The target is a putative anti-sigma factor antagonist from Ilumatobacter.

Target sequence: MREPSGQLDLEIVVRGEIGHPRAELRVAGEFDRLQVGRFDKAATALSEAIEQLTVDLSRTTIIDSAALGSLVRLRHALDRRGCTLRVVVATPFQETVLRVSGLFDFLGVEVGDRP

Starting nanobody, numbered sequentially along the chain: QVQLVESGGGLVQAGASLRLSCAASGSTSSIRIIKMGWYRQAPGKQRELVAAILGDGELKNYADSVKGRFTISRDRAKNMVYLQMNSLKPEDTAVYYCNFLVQRNSNLDESWGQGTQVTVSS

Structure prediction before any mutation:
Amino acid sequence: MREPSGQLDLEIVVRGEIGHPRAELRVAGEFDRLQVGRFDKAATALSEAIEQLTVDLSRTTIIDSAALGSLVRLRHALDRRGCTLRVVVATPFQETVLRVSGLFDFLGVEVGDRP
Amino acid sequence: QVQLVESGGGLVQAGASLRLSCAASGSTSSIRIIKMGWYRQAPGKQRELVAAILGDGELKNYADSVKGRFTISRDRAKNMVYLQMNSLKPEDTAVYYCNFLVQRNSNLDESWGQGTQVTVSS
């Protein structure tokens, strides 16, 4: 039995206006236990310099319990520093994962189109 | 791997100005710079963000304690980042660190300099 090797692509887009910097962390591929460390490091480093972070999961193919745990830890960390978190999903499967986990409202999940 | 070297620190009197420089070197092909920033750490305190440039443009963010006195800028051609520090105060005394967050292919890479001391006497 072959387990797929986790492949996670992270893309950062900086946005905002003078004095109100924002960023989008776009996550593509397999967001799972093998990849949460890369995500955590990127999100932490980016959030120190911005007032809003959008985590865009619209291109993910896997989101497991470790990834959900990472998002919860991120929400708590951002709340402590006054940085607003938005989480975006696009597919019914992604939306279902967030809803059945009980995290949809806690993470402020939005259902949208890919940017 | 990007290597960062700070310079321009020193001992000055309150009210003076200093300009810190950060030179980036090493493997720079196929990278996209996400954040270039200056952090500082005073004795007995945690490291804090001072100023950052985000993305390709001139979107800048400053700590409240330095707004109006400090200016961050870059020279794209020379891979240099500067921090102009005006109206220096004793509370600005700290080791100042340069920090780059870059994207290389599908990976993010964070680099720190070794620091440069700024001491402001009253």

All structures and binding outcomes here are computed by a model, and none is measured.

## Step 1: positions 35 and 107

The binder's Lys35 and Asn107 both change to Thr. Lys35, in CDR1, hydrogen-bonds to the backbone of target Ala45, and Asn107, in CDR3, to target Arg38. From what the model says, the pair likely diminishes binding greatly. The variant cannot be placed reliably on the target, so its contacts are unknown, though Thr may be too short for either bond. The starting nanobody remains the working design.

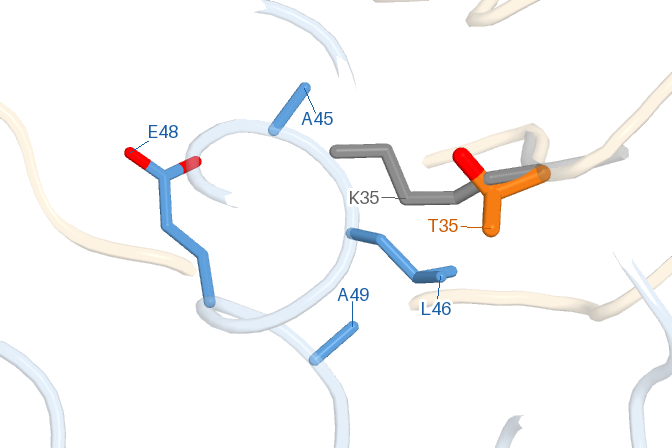
Lys35 to Thr, overlaid on the earlier pose, with the old side chain gray, the new one orange and target Ala45, Leu46, Glu48 and Ala49 blue. Throughout, dashed lines are the polar contacts of just the one model drawn; only those that persist from model to model count as bonds in the text.

## Step 2: positions 61 and 108

The changes are Asn61 to Thr in CDR2 and Leu108 to Ile in CDR3. Asn61 touches target Pro21 and hydrogen-bonds to the Ala49 backbone, while Leu108 rests against target Ile12 and Ala42. Checked in silico, the pair looks like a major upgrade, and it becomes the working design.

Thr61 sits against target Ala49, and Ile108 adds target Leu10 to its neighbours. Binder Leu59 now reaches target Gly16, and binder Gln103 gains contact with target Glu11 and a bond to the Ile12 backbone. The β-branched side chains may seat the loops better, though neither can be credited alone.

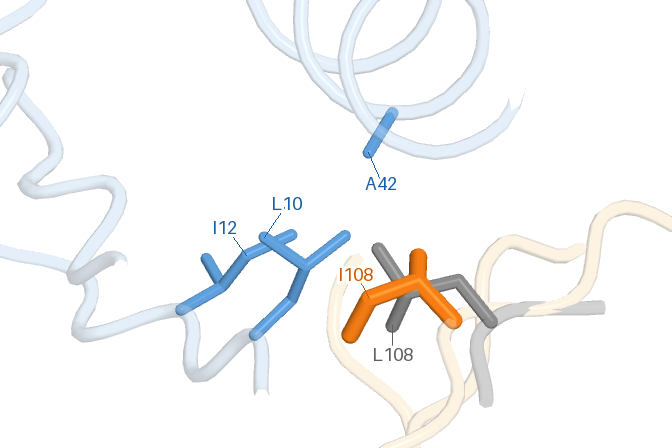
Leu108 to Ile beside target Leu10, Ile12 and Ala42.

## Step 3: positions 52 and 61

In CDR2, Ala52 changes to Thr and Thr61 to Ile. Ala52 only grazes target Ala49, which Thr61 contacts directly. When the pair is modeled, the complex is strongly destabilized, and the variant is dropped. Thr52 stays marginal, Ile61 moves to target Pro21, and binder Leu54 and Leu59 lose target Pro21 and Gly16, respectively. The larger Ile may displace its CDR2 neighbours.

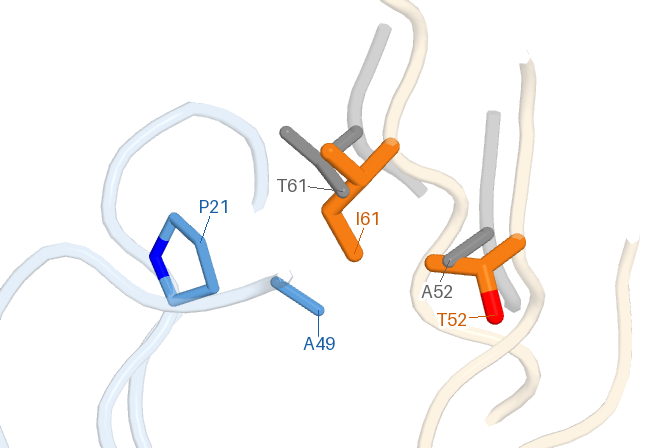
Thr61 to Ile and Ala52 to Thr near target Pro21 and Ala49.

## Step 4: positions 59 and 106

Leu59 changes to Tyr in CDR2, and Ser106 to Asp in CDR3. Leu59 lies on the target's Gly16–Ile18 loop. Ser106 hydrogen-bonds to target Asp9 and, through its backbone, to Leu10 and Arg38. Swapping in the pair is predicted to leave a weaker binder, so neither is kept.

Tyr59 spreads further and bonds to the target's Gly16 backbone, but binder Leu54 loses target Pro21. Asp106 keeps the backbone bonds while placing a negative charge beside target Asp9, a repulsion that may outweigh any gain.

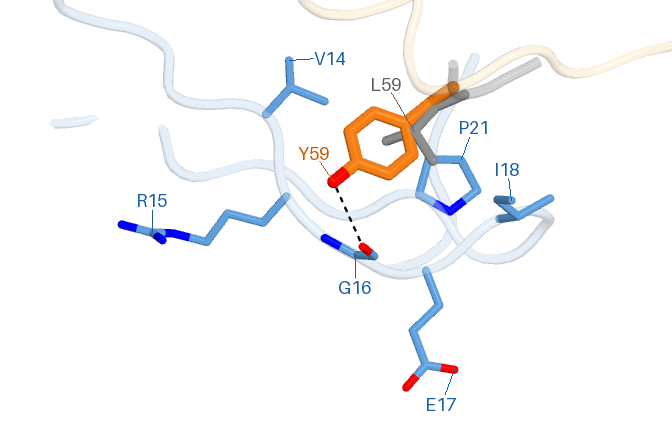
Leu59 to Tyr with target Val14 through Ile18 and Pro21.

## Step 5: positions 106 and 108

Ser106, bonded to target Asp9, Leu10 and Arg38, changes to Asn. Ile108, nestled among target Leu10, Ile12 and Ala42, changes to Met. The variant is predicted to bind much worse and is set aside. Asn106 keeps only the bond to target Arg38, Met108 loses target Leu10, and binder Gln103 releases target Glu11 and Ile12. CDR3 appears to loosen from the target strand.

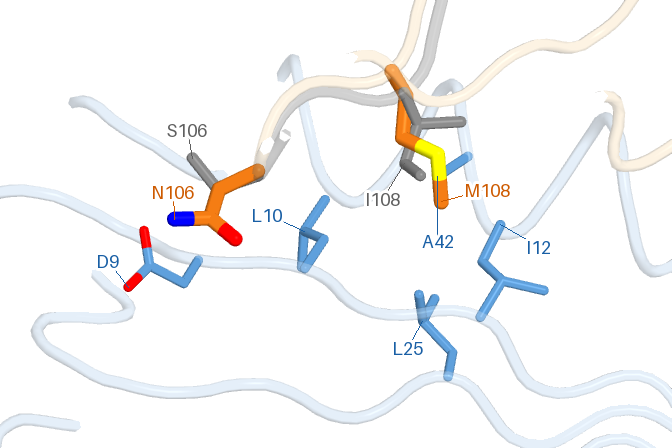
Ser106 to Asn and Ile108 to Met with target Asp9, Leu10, Ile12 and Ala42.

## Step 6: positions 54 and 61

Leu54 changes to Tyr and Thr61 to Ile, both in CDR2. Leu54 covers target Val14, Pro21 and Ala49, the last shared with Thr61. Introduced into the binder, the changes give a predicted affinity that is severely compromised, and they are discarded. No dependable binding arrangement emerges, so crowding by two larger side chains is only a possibility.

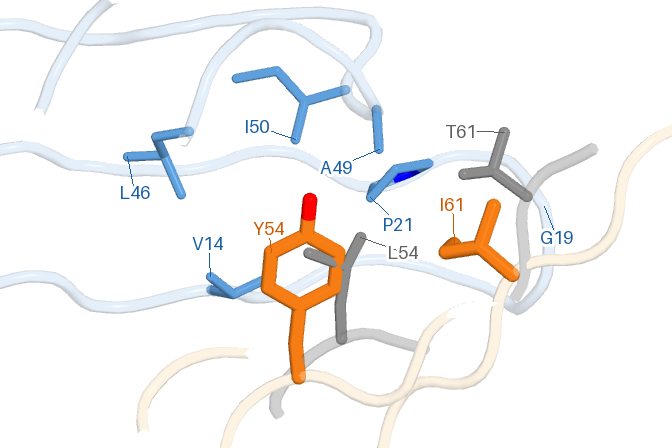
Leu54 to Tyr and Thr61 to Ile with target Val14, Pro21, Leu46 and Ala49.

## Step 7: positions 59 and 101

Leu59, on the target's Gly16–Ile18 loop, changes to Ile. Leu101 in CDR3, against target Ala45 and Leu46, changes to Glu. According to the model, this likely diminishes binding sharply, and the working design stands.

Ile59 touches only target Arg15, and Glu101 only target Ala45. Despite some new contacts elsewhere, binder Ser106 loses its bond to target Arg38. A carboxylate is costly to strip of water and probably suits this nonpolar helix surface poorly.

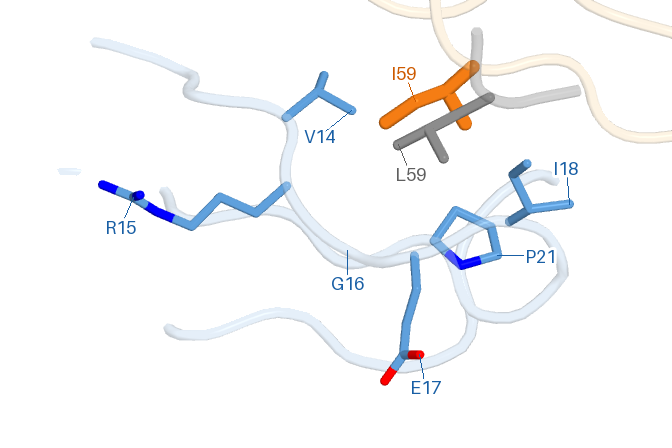
Leu59 to Ile with target Val14 through Ile18 and Pro21.

## Step 8: positions 52 and 55

In CDR2, Ala52 changes to Val and Gly55 to Phe. The old residues just brush target Ala49 and Val14, respectively. In silico, the pair looks like a downgrade, and it is not adopted. Phe55 leans on target Val14 and Val52 stays peripheral, while binder Thr61 loses target Ala49. Replacing a flexible glycine with a bulky residue may shift the loop.

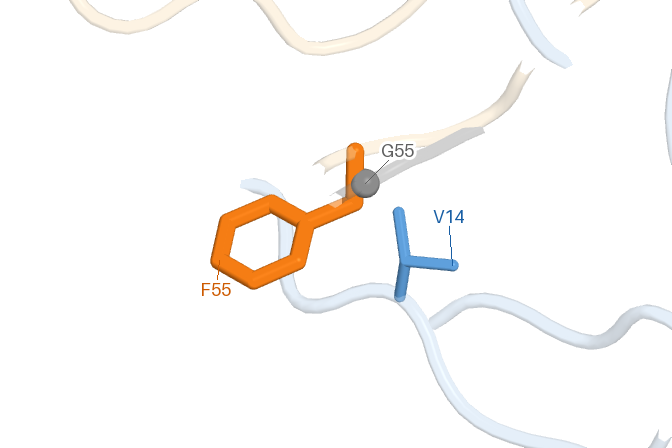
Gly55 to Phe beside target Val14.

## Step 9: positions 59 and 110

Leu59 to Ile is paired with Glu110 to Gln in CDR3. Leu59 contacts the target's Gly16–Ile18 loop, and Glu110 scarcely reaches target Ala45. When these changes are modeled, the complex is destabilized, so both are dropped. Gln110 settles against target Ala45, but Ile59 trades the loop for target Pro21. Its earlier branch point may fit that loop less well.

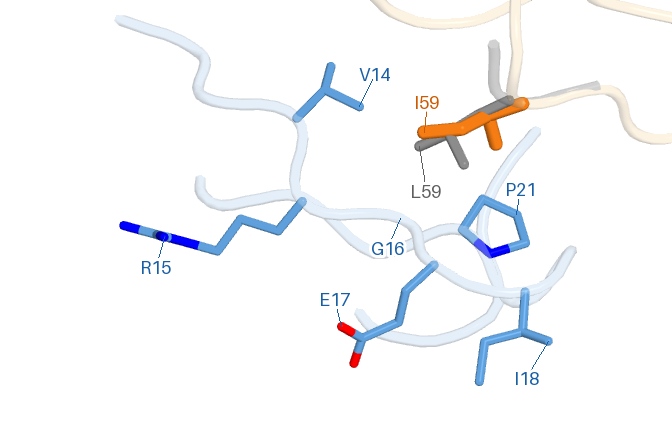
Leu59 to Ile near target Gly16, Glu17, Ile18 and Pro21.

## Step 10: positions 34, 35 and 61

The changes are Ile34 to Leu and Lys35 to Glu in CDR1, with Thr61 to Leu. The old residues engage target Ile12, the Ala45 backbone and Ala49, respectively. Swapping in all three is expected to leave a far weaker binder, and none is kept. The model finds no trustworthy placement, so the cause is uncertain. Glu cannot donate the hydrogen bond that Lys does, and it might be repelled by target Glu48.

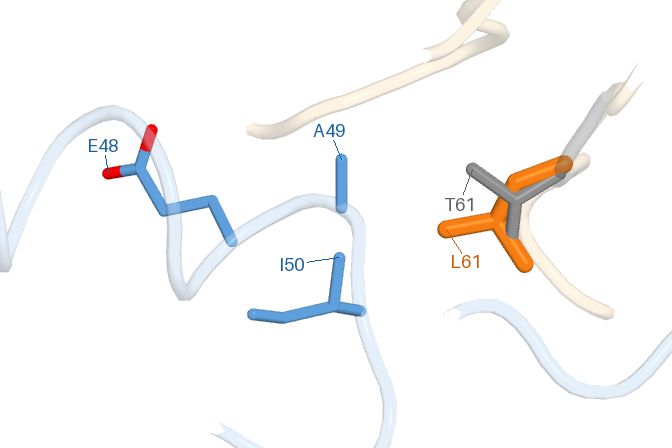
Thr61 to Leu, overlaid on the earlier pose, with target Glu48, Ala49 and Ile50.

## Step 11: positions 106 and 108

Ser106 changes to Leu and Ile108 to Met. Both old residues engage target Leu10, with Ser106 also bonding to target Asp9 and Arg38. The variant binds much worse in the model and is rejected.

Leu106 touches target Asp9 without a hydrogen bond, both positions lose target Leu10, and binder Glu110 approaches the like-charged target Glu48. Binder Gln103 loosens as in step 5, which casts suspicion on the shared Met108 without isolating it.

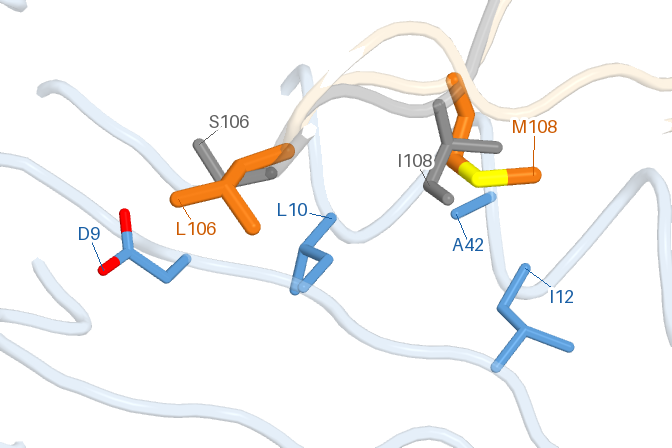
Ser106 to Leu and Ile108 to Met with target Asp9, Leu10, Ile12 and Ala42.

## Step 12: positions 103 and 106

In CDR3, Gln103 changes to Val and Ser106 to Leu. Gln103 bonds to the backbone of target Leu10 and Ile12, and Ser106 holds the same strand at Asp9 and Leu10. Together the changes give a computed affinity that is badly compromised, and they are not retained.

Val103 makes no lasting contact, Leu106 keeps only its backbone bond to target Arg38, and binder Arg32 loses target Ile12. This exposed strand backbone probably needs polar partners, which aliphatic side chains cannot supply.

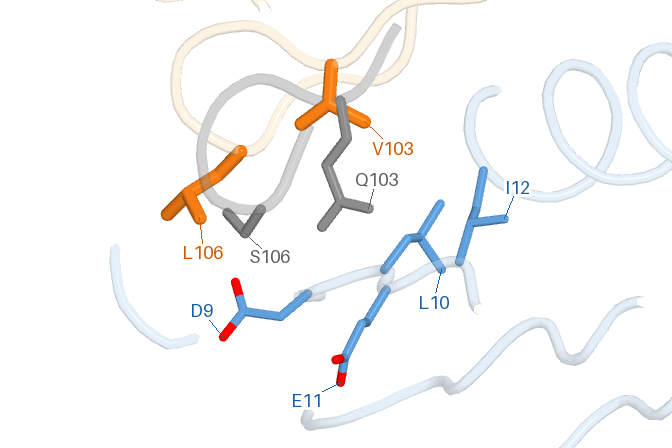
Ser106 to Leu and Gln103 to Val along target Asp9 through Ile12.

## Step 13: positions 35 and 110

Lys35 changes to Ile and Glu110 to Leu. Lys35 bonds to the backbone of target Ala45, a residue Glu110 only skims. From the model, the pair likely diminishes binding greatly, leaving the working design unchanged.

Ile35 meets target Leu46 and Ala49, and Leu110 meets Ala45. However, the Lys35 bond disappears, binder Thr61 loses target Ala49, and binder Gln103 loses target Glu11 and Ile12. The added nonpolar contact apparently cannot make up for these losses.

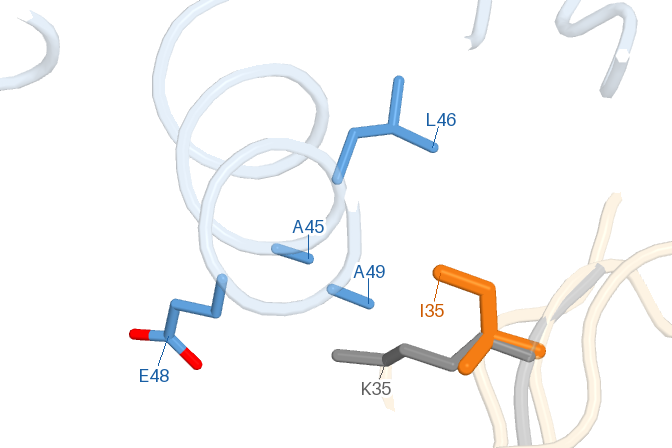
Lys35 to Ile with target Ala45, Leu46, Glu48 and Ala49.

## Step 14: positions 57 and 106

Gly57 in CDR2, which has no consistent target contact, changes to Lys. Ser106, bonded to target Asp9, Leu10 and Arg38, changes to Arg. Checked computationally, the pair looks like an upgrade, and both enter the working design.

Arg106 forms a salt bridge with target Asp9 and keeps the backbone bond to Leu10, though not to Arg38. Lys57 stays unengaged. Charge pairing is the likelier explanation, consistent with the suspected repulsion in step 4.

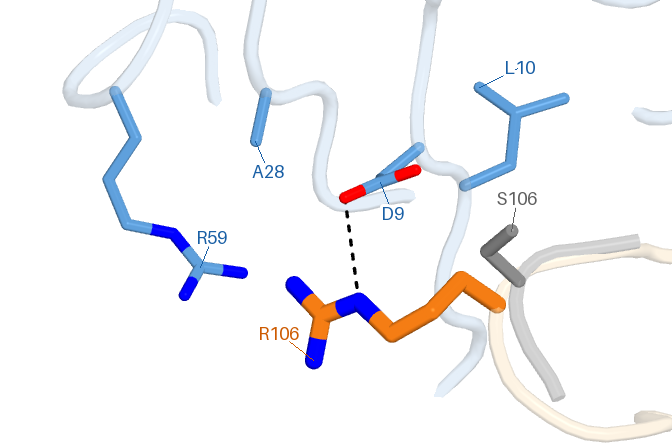
Ser106 to Arg with target Asp9, Leu10, Ala28 and Arg59.

## Step 15: positions 35, 59 and 61

Lys35 changes to Arg, Leu59 to Val and Thr61 back to Asn. On the target, Lys35 bonds to Ala45, Leu59 spans Gly16–Ile18 and Pro21, and Thr61 touches Ala49. When the trio is modeled, the complex is heavily destabilized, and it is dropped.

Arg35 preserves the backbone bond and Asn61 recovers its original contacts, but Val59 retains only target Pro21. Losing the loop contacts and reversing part of step 2 may both contribute.

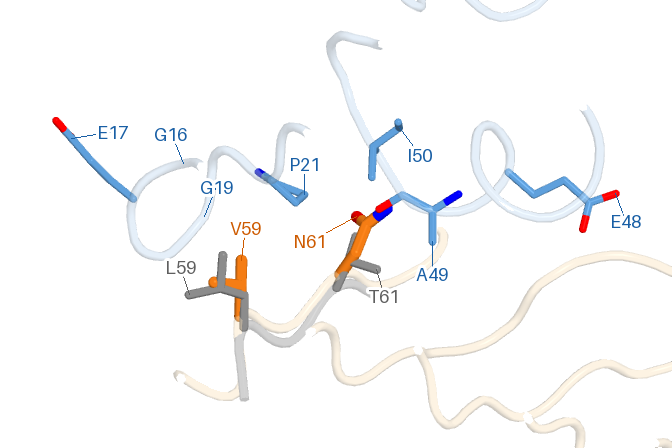
Leu59 to Val and Thr61 to Asn with target Gly16, Glu17, Pro21 and Ala49.

## Step 16: positions 52, 58 and 107

The changes are Ala52 to Val and Glu58 to Gly in CDR2, with Asn107 to Asp. Ala52 grazes target Ala49, Glu58 has no regular target partner, and Asn107 hydrogen-bonds to target Arg38. Swapping in the three is predicted to leave a stronger binder, and all are carried forward.

Asp107 forms a salt bridge with target Arg38, while Val52 stays marginal and Gly58 unengaged. Binder Thr61 gains a bond to the target's Ala49 backbone, and binder Ile108 reaches target Glu11. The charge pair plausibly helps, although its effect is not isolated.

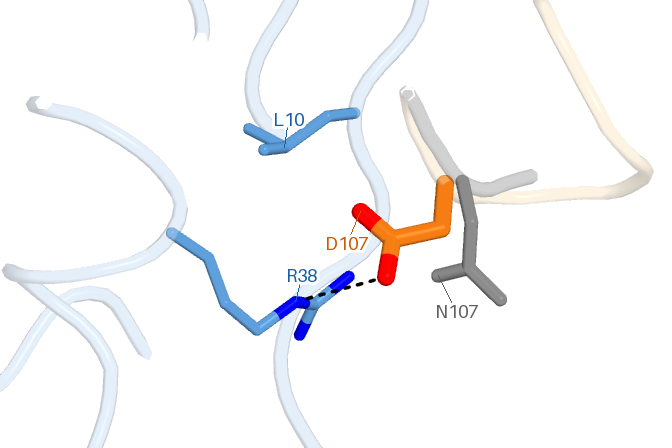
Asn107 to Asp with target Leu10 and Arg38.

## Step 17: positions 32 and 107

Arg32 in CDR1, bonded to the backbone of target Ile12, changes to Phe. Asp107, paired with target Arg38, changes to Glu. The variant is computed to bind far worse and is discarded. Glu107 keeps the salt bridge, but Phe32 finds no stable contact, and binder Gln103 loses its bond to target Leu10. Reduced hydrogen bonding to the strand is the likely cause.

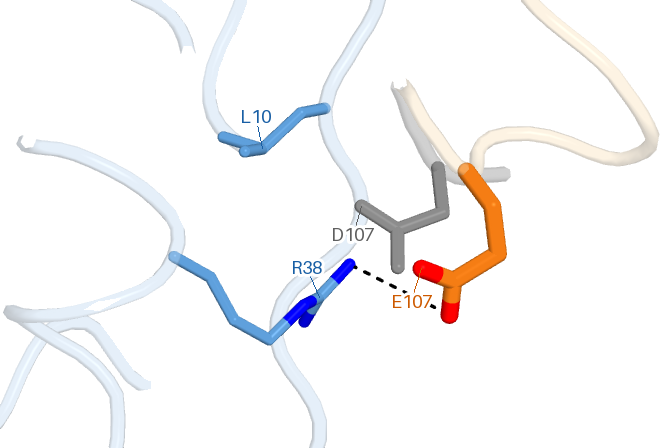
Asp107 to Glu with target Leu10 and Arg38.

## Step 18: positions 59 and 110

Leu59, across target Gly16–Ile18 and Pro21, changes to Met. Glu110, at the fringe of target Ala45, changes to Val. Introduced together, they give a predicted affinity that is compromised, so neither is kept.

Val110 reaches target Lys41 and Ala45, and binder Tyr39 bonds to target Glu48. However, Met59 loses target Gly16, binder Leu49 and Leu54 lose target Ala49, and Leu54 also leaves target Pro21. The lost nonpolar contacts may outweigh the gains.

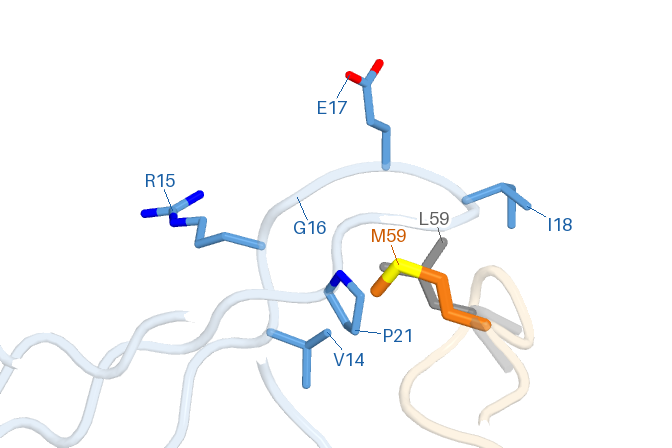
Leu59 to Met with target Val14 through Ile18 and Pro21.

## Step 19: positions 54 and 108

Leu54, against target Val14, Pro21 and Ala49, changes to Tyr. Ile108, against target Leu10–Ile12 and Ala42, changes to His. The model indicates that the pair likely diminishes binding greatly, and the working design stands.

Tyr54 adds bonds to the backbone of target Leu46 and Ala49, and binder Lys35 and Tyr39 engage target Glu48. His108, however, leaves the strand and contacts only target Arg38 and Ala42. Losing the nonpolar link between strand and helix may dominate, though Tyr54 also appears in the unfavorable step 6.

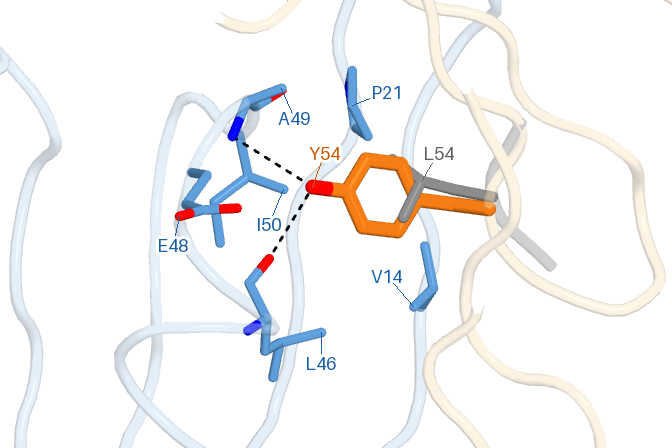
Leu54 to Tyr with target Val14, Pro21, Leu46, Glu48, Ala49 and Ile50.

## The final design and what the target wants

The best design comes from step 16 and is predicted to bind far better than the start, with a confidently modeled interface. It carries Ala52 to Val, Gly57 to Lys, Glu58 to Gly, Asn61 to Thr, Ser106 to Arg, Asn107 to Asp and Leu108 to Ile.

Final sequence: QVQLVESGGGLVQAGASLRLSCAASGSTSSIRIIKMGWYRQAPGKQRELVAVILGDKGLKTYADSVKGRFTISRDRAKNMVYLQMNSLKPEDTAVYYCNFLVQRNRDIDESWGQGTQVTVSS

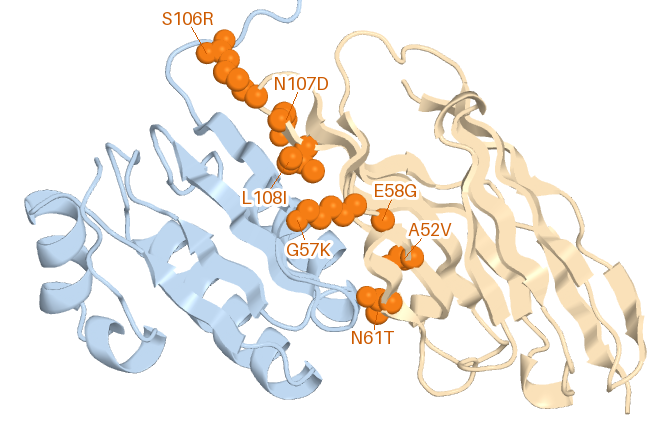
The final complex, with the target pale blue, the binder pale orange and side chains that differ from the start as orange spheres.

Because every step combines changes, preferences at single positions are inferences. The predictions favor a binder that hydrogen-bonds to the target's backbone, using Arg32 and Gln103 along the Leu10–Ile12 strand and Lys35 and a compact Thr61 on the helix. They also favor complementary charges in CDR3, with Arg106 facing target Asp9 and Asp107 facing target Arg38.

For nonpolar contact, they favor binder Ile108 between strand and helix, Leu54 over target Val14, Pro21 and Ala49, Leu59 on the target's Gly16–Ile18 loop, and Leu101 on target Ala45 and Leu46. Binder Ile34 and framework Leu49 complete this surface.

The predictions disfavor binder variants with acids at 35, 101 or 106, nonpolar replacements at 32, 35, 61, 103 or 106, or differently shaped side chains at 54, 59 or 108, even where those add contacts.